Mutating a minibinder against a PLD domain protein

The target is a restriction endonuclease PLD domain-containing protein from Gammaproteobacteria.

Target sequence: MDIKLTNNSKYENHLTLLSSLIESSDESILCSGWIKPEGIQAIRSAIEAALRKKAKITIISNEFHTKGSSAKIISEWPEVSHFMAKKKHGTIHSKIYYFQTNDSYDAVIGSANITQGGLSSSDELSVHLTGKVGEDIQIRIKEYLDEMQNYLQAQP

Starting binder: MRIVSEERARRILRELLDEPLPPDEEEKFAEALLSLMAIFDADSEEFREIFGRRYDEYREERS

Structure prediction before any mutation:
């Protein structure tokens, strides 16, 4: 397992990193408490490229902060699984981006929401983990995301 | 799913670092730590050993 920290700088930012990971992965799970239209539009081409390759994409967010324009854009992709936490579920504050191809994974976990600020223009910080499926850290991340999805599905 | 707070994240961050951060950096590091604390037990020695060292290394590279 390898661990790096990443931020939003002039030459490298979350938009570039996440777009590259979305395009190159068989499975992507994007968990962000806040999704703005400008943020989802910025990663649109990466999402569409991944869908053309039949990648599995899941998006998890708070309904209050995503409904309307952002949810409408996401609904243009019927292949994308979109789970929104309602007020009764509590508020998602974590920003967790998980990517898997075969036996390898990447995870980007930090402060960056799917917004123009979070992806590029604001000062943000994330841990970028790289490793193998089956490592203890990978299992914990994947279990957390699976549990969140199950909770949201069980409590429509 | 772990219940976490910004205040707890700031406390843990200060425990992980040898020297205090400027307030603006502390805020971003704490927000990033908050996302990690949703998944990991931040009070465990394992967490502090794995992630605490990386935060110190990142701070030193930027100073």
């Amino acid at each position: 397992m390898d661990i790096k920290l990443t931020n939003n700088s002039k030459y490298e930012n979350h938009l570039t990193l996440l777009s590259s990971l979305i395009e190159s992965s068989d499975e992507s799970i994007l968990c962000s408490g806040w999704i703005k239209p400008e943020g989802i539009q910025a990663i649109r081409s990466a999402i569409e490229a991944a869908l053309r390759k039949k990648a599995k994409i899941t998006i998890i967010s708070n309904e209050f902060h995503t409904k309307g324009s952002s949810a409408k854009i996401i609904s243009e992709w019927p292949e994308v699984s979109h789970f929104m936490a309602k007020k009764k579920h509590g508020t998602i504050h974590s920003k967790i981006y998980y990517f898997q191809t075969n036996d390898s994974y990447d995870a980007v976990i930090g402060s960056a929401n799917i917004t123009q600020g979070g992806l590029s223009s604001s000062d943000e910080l994330s841990v970028h983990l790289t490793g193998k499926v089956g490592e203890d850290i990978q299992i914990r991340i994947k279990e957390y995301l699976d549990e969140m999805q199950n909770y949201l599905q069980a409590q429509p | 799913m772990r219940i976490v707070s910004e205040e707890r994240a700031r406390r843990i961050l200060r425990e992980l670092l040898d020297e205090p951060l400027p307030p603006d950096e502390e805020e971003k590091f704490a927000e990033a730590l908050l996302s990690l604390m949703a998944i990991f037990d931040a009070d465990s020695e394992e967490f502090r050993e794995i992630f605490g060292r990386r935060y110190d290394e990142y701070r030193e590279e930027r100073s």

Every structure and every effect on binding described here is a computed prediction, not a measurement.

1. The first design carries Phe29→Tyr/Phe51→Leu. Binder Phe29, in helix 2, rests on target Leu125, and Phe51, in helix 3, on target Ile3. Adding the pair should make predicted binding much weaker, so the starting binder remains the incumbent. No reliable bound structure emerges. A hydroxyl may be unwelcome beside Leu125, or the smaller leucine may leave a gap, but the two effects cannot be separated.

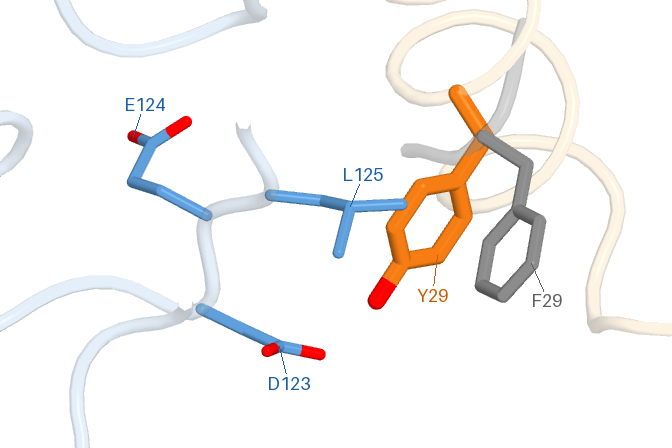
Phe29→Tyr overlaid on the earlier pose near target Asp123, Glu124 and Leu125, with the old side chain gray, the new one orange and target residues blue. The close-ups each come from a single predicted structure, whose polar contacts are dashed; some don't hold up in repeat predictions, and the text doesn't count them.

2. Glu27→Arg changes a helix 2 residue that has no lasting contact with the target. On a quick pass, it seems to help predicted binding, and this design becomes the incumbent. Arg27 forms a salt bridge with target Glu124 and a hydrogen bond to the backbone of target Asp123. Replacing a negative charge with a long, positive side chain probably suits this acidic loop. Binder Lys28 also switches its salt bridge from Glu124 to Asp123, so each acid has its own partner.

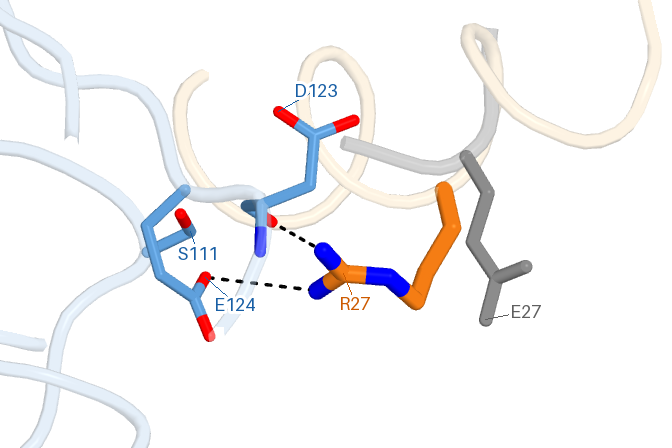
Glu27→Arg with target Ser111, Asp123 and Glu124.

3. Ser44→Asp sits in the binder loop before helix 3, where serine makes no consistent target contact. The modelled interface is plausibly far less stable afterward, and Ser44 stays. The binder cannot be placed with confidence, so contacts offer no explanation. One guess is that another negative charge disturbs an already acidic stretch of the binder.

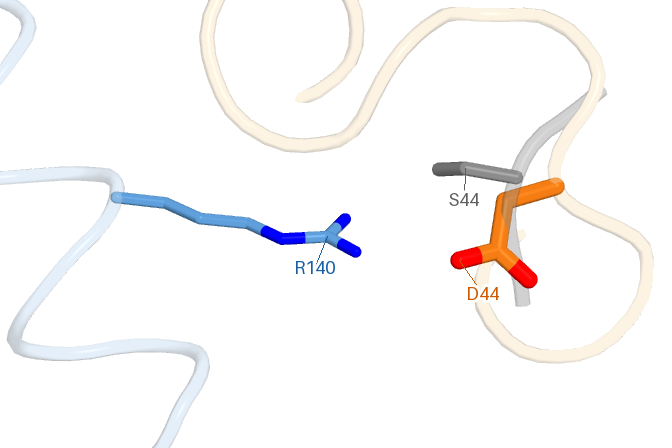
Ser44→Asp with target Arg140.

4. Ile50→Asp replaces a helix 3 side chain nestled against target Val127, Leu129 and Ile137. This mutation is expected to make binding much weaker, and it is dropped. There is no trustworthy complex to inspect, but burying a carboxylate among hydrocarbon side chains would likely strip it of water without supplying a polar partner.

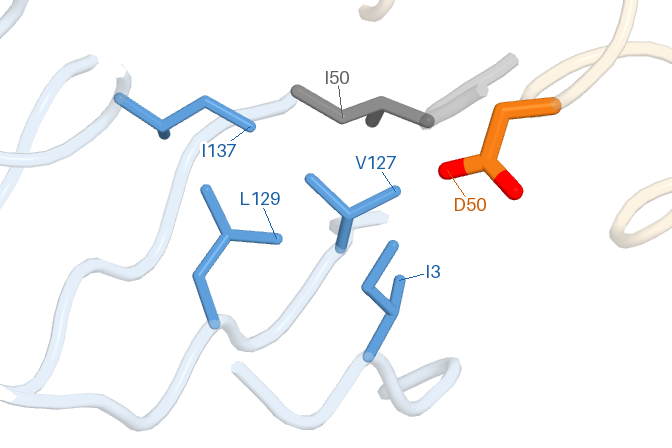
Ile50→Asp overlaid on the earlier pose, with target Ile3, Val127, Leu129 and Ile137.

5. Glu19→Pro/Leu34→Arg combines a binder loop position lacking steady target contacts with a helix 2 leucine that leans on target His93 and Ser94. At first look, the pair seems to hurt predicted binding badly, so the incumbent stands. No convincing binding mode appears. Proline could restrict the loop's shape, or arginine could fit poorly in this particular binder; either might be responsible.

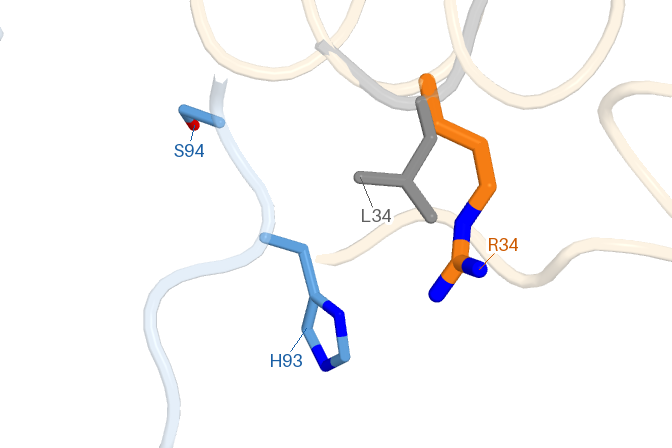
Leu34→Arg with target His93 and Ser94.

6. Leu34→Arg/Ser44→Asp again replaces the leucine next to target His93 and Ser94, now along with the noncontacting loop serine. The computed interface is plausibly much less stable, and neither mutation is kept. The binder's placement is again uncertain. Since Asp44 alone gives a large setback, this says little about Arg34.

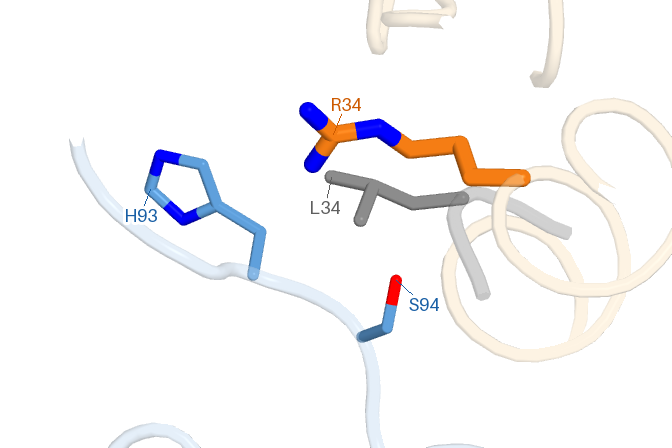
Leu34→Arg beside target His93 and Ser94.

7. Glu31→Trp/Ala38→Tyr puts two large aromatics on helix 2. Binder Glu31 touches target Ser111 and lies near the similarly charged Glu124, while Ala38 meets target Tyr144. Adding both should weaken predicted binding sharply, so the incumbent holds. No dependable pose results. The added bulk may keep the helix from seating, outweighing any relief of charge repulsion, though neither ring is tested alone.

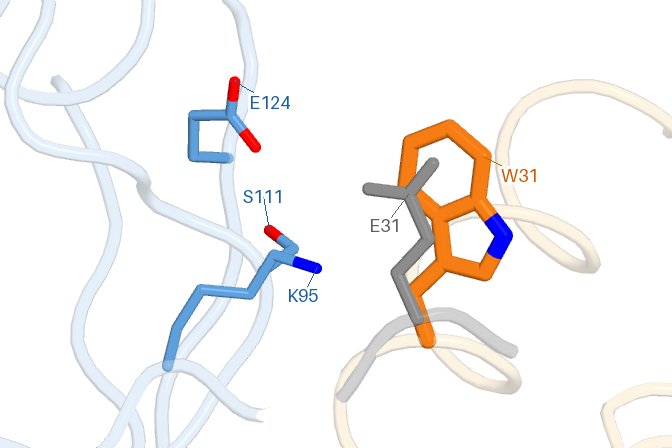
Glu31→Trp with target Lys95, Ser111 and Glu124.

8. Met37→Val alters a helix 2 residue with no regular target partner. The quick read is that it seems to hurt modelled binding greatly, and Met37 is retained. With no credible bound structure, the cause is unclear. Valine is shorter, beta-branched and less comfortable in a helix, so it may disrupt the binder's own fold.

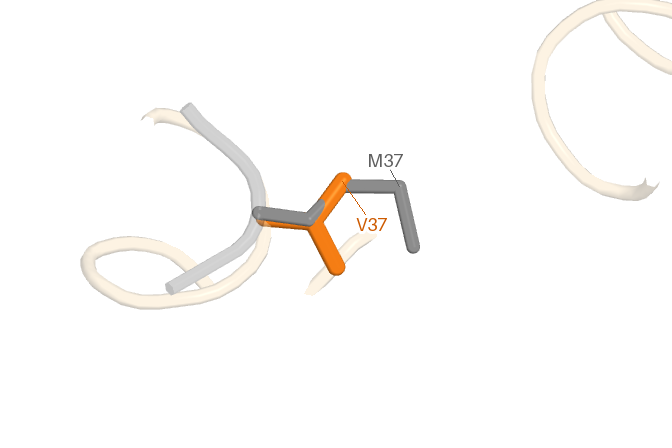
Met37→Val, with no target residue near enough to draw.

9. Ile50→Val/Glu61→Ile changes two helix 3 positions. Ile50 covers target Val127, Leu129 and Ile137, whereas Glu61 only grazes target Leu5. The predicted interface is plausibly far less stable, and the pair is discarded. The new contacts cannot be read reliably. Losing even a methyl group at position 50 might loosen the hydrophobic fit, but Ile61 could equally be the problem.

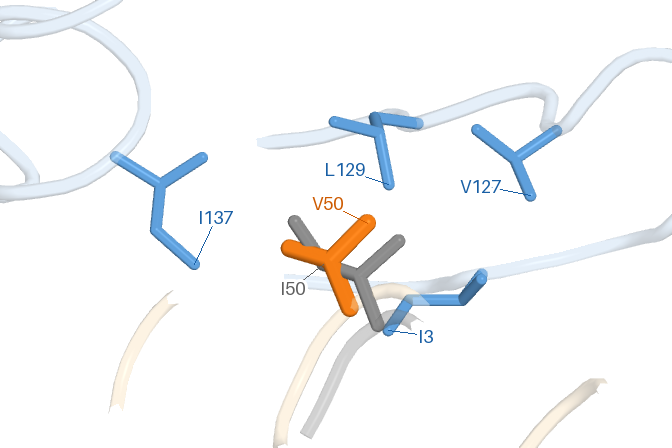
Ile50→Val with target Ile3, Val127, Leu129 and Ile137.

10. Asp24→Thr/Glu49→Asp involves the edges of the interface. Asp24, in helix 2, has no persistent contact, and Glu49, in helix 3, brushes target Met1 and Ile3. Adding these should leave predicted binding about the same, so the incumbent stays. Thr24 just reaches target Asp123, while Asp49 loses its light contacts. Both positions probably contribute little.

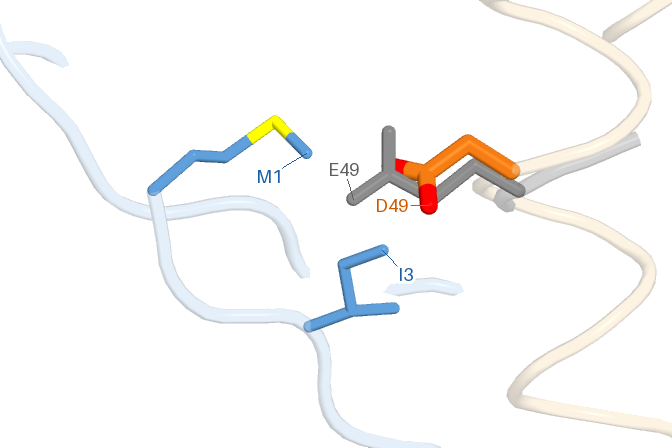
Glu49→Asp with target Met1 and Ile3.

11. Next is Glu7→Ala/Arg54→Leu. Glu7, in helix 1, does not steadily engage the target. Arg54, in helix 3, lies across target Ile3, Leu5 and Val127 and hydrogen-bonds to that isoleucine's backbone. On a quick pass, the pair seems to help predicted binding a great deal, giving a new incumbent. Leu54 settles against target Leu5, Leu125 and Val127, and binder Glu57 gains contacts with target Lys4 and Leu5. Leucine likely matches this nonpolar strand surface better than a charged side chain does. Ala7 still has no target partner, but it may contribute by favoring the helix.

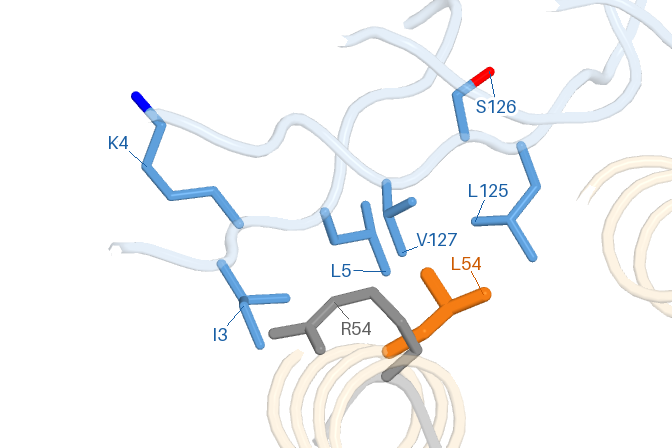
Arg54→Leu with target Ile3, Lys4, Leu5, Leu125, Ser126 and Val127.

12. Lys28→Met/Leu34→Arg returns to helix 2. Lys28 forms a salt bridge with target Asp123 and touches Leu125, and Leu34 rests against target His93. The modelled interface is plausibly more stable, and both mutations carry forward. Met28 lies along target Asp123, Glu124 and Leu125, while Arg34 keeps the His93 contact. The binder's N-terminus also engages further: its Met1 reaches target Ile92, its Ile3 meets target Gly90, and its Arg2 backbone hydrogen-bonds to target Tyr144. With Arg27 already serving the acidic loop, packing may matter more than charge at position 28. Neither mutation is isolated, but Arg34 is evidently acceptable in this background.

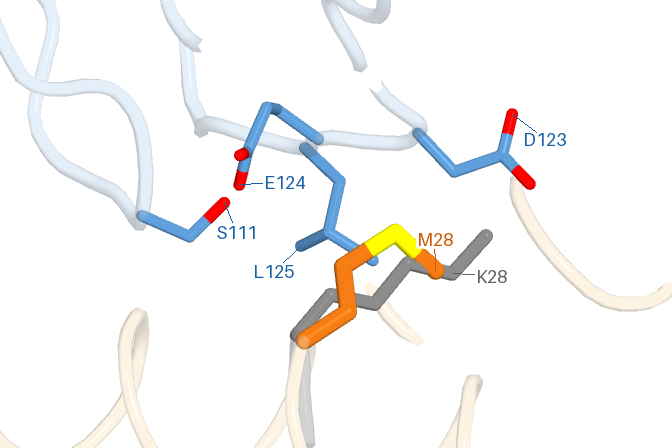
Lys28→Met with target Ser111, Asp123, Glu124 and Leu125.

13. Asp24→Thr now comes alone, at a helix 2 position still without steady target contacts. It is expected to make binding essentially no different, and the incumbent is unchanged. Thr24 finds no lasting partner either, which suggests a peripheral, tolerant site.

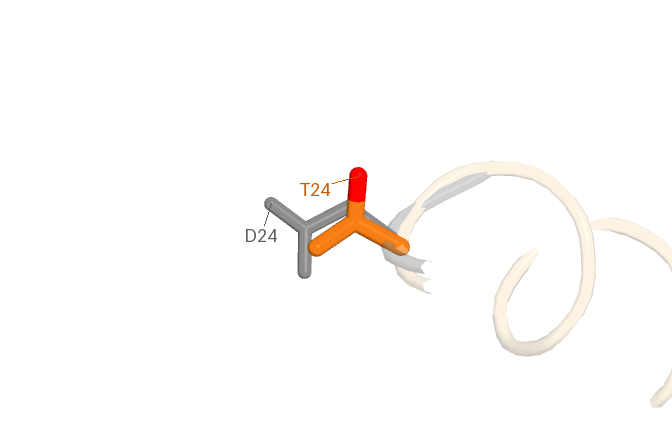
Asp24→Thr, with no target residue within drawing range.

14. Ser44→Asp is applied to the current incumbent, whose loop serine still has no consistent target contact. In short, it seems to hurt predicted binding severely and is rejected. Asp44 gains no partner, while the binder's Met1, Arg2 and Ile3 lose contacts with target Tyr151, Tyr144 and Gly90, respectively. The effect looks indirect, perhaps a change in the loop that shifts how the binder sits.

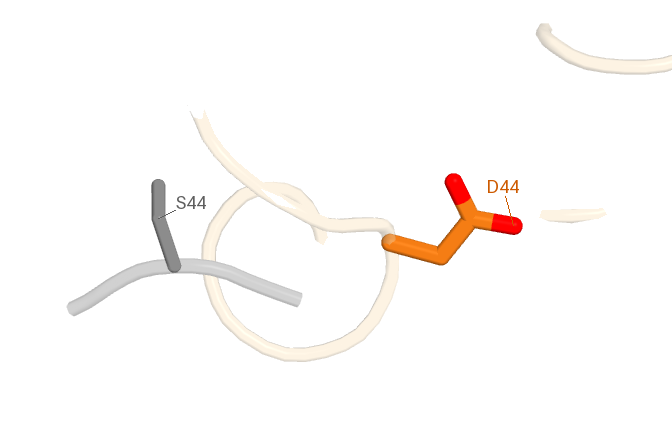
Ser44→Asp with the old binder overlaid on the new pose and no target residue close enough to show.

15. Leu36→Ala/Glu57→Trp shrinks one side chain and enlarges another. Leu36, in helix 2, presses on target Ile109. Glu57, in helix 3, contacts target Lys4 and Leu5 and hydrogen-bonds to the latter's backbone. The computed interface is plausibly less stable, so the incumbent remains. Ala36 hardly reaches Ile109, and Trp57 rests on target Ile3 instead of its predecessor's partners. Binder Phe51 picks up target Val127, but Glu61 loses its hydrogen bond to target Asn7. Thinner packing and lost polar contacts could both contribute.

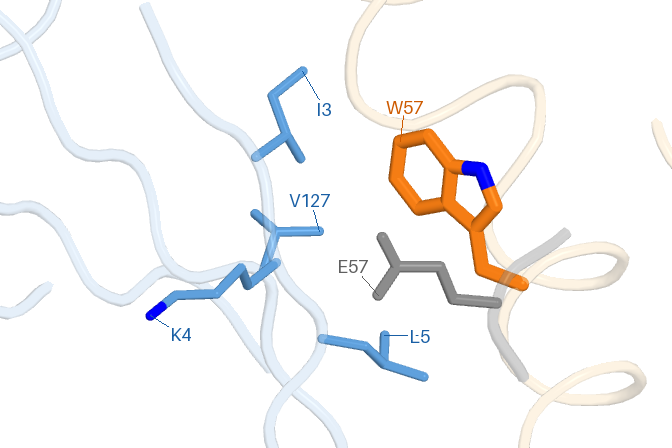
Glu57→Trp with target Ile3, Lys4, Leu5 and Val127.

16. Arg34→Lys/Glu49→Ile changes a helix 2 residue lying on target His93 and a helix 3 residue lying on target Ile3. Adding them should make little difference to predicted binding, and they are not adopted. Lys34 preserves the His93 contact, Ile49 only skims target Ile3, and binder Arg27 loses its salt bridge with target Glu124. Lysine probably substitutes adequately for arginine, while isoleucine seems poorly placed to add packing.

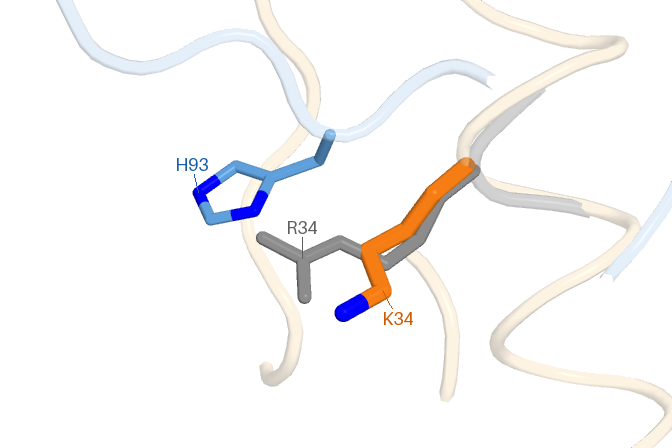
Arg34→Lys with target His93.

The best overall is design 12, which carries Glu7→Ala/Glu27→Arg/Lys28→Met/Leu34→Arg/Arg54→Leu. It has a confidently modelled interface and is predicted to bind far better than the starting binder.

Final sequence: MRIVSEARARRILRELLDEPLPPDEERMFAEALRSLMAIFDADSEEFREIFGRLYDEYREERS

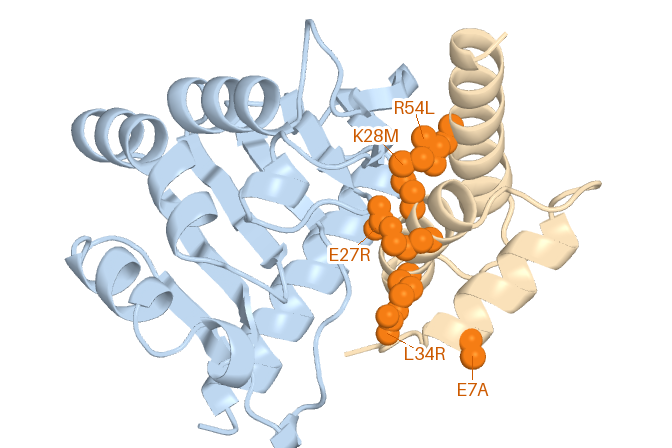
The whole final complex, with the target pale blue, the binder pale orange and the mutated side chains as orange spheres.

The predictions favor a binder that covers the target's hydrophobic strands with nonpolar side chains: Leu54 on target Leu5, Leu125 and Val127, Ile50 on Val127 and Leu129, Met28 and Phe29 on Leu125, and Leu36 on Ile109. Binder Ile39 and Phe40 extend this packing onto the target helix around Ile141, and binder Ser35 hydrogen-bonds to the target backbone, although these three are never varied.

Around that core, the predictions favor polar partners, most clearly Arg27 at the target's Asp123 and Glu124 loop. Binder Glu31 and Glu46 pair with target Lys95 and Arg140, and Glu57 and Glu61 line the strand from target Lys4 to Asn7. Binder position 34 appears to accept arginine or lysine in the final background, and positions 24 and 49 look tolerant.

The clearest things to avoid are aspartate at binder positions 50 or 44 and valine at 37; the latter two show that residues without steady target contacts can still matter. The predictions also disfavor Phe29→Tyr/Phe51→Leu, Glu31→Trp/Ala38→Tyr, Ile50→Val/Glu61→Ile, Leu36→Ala/Glu57→Trp and Glu19→Pro/Leu34→Arg, though that evidence applies only to each pair as a whole.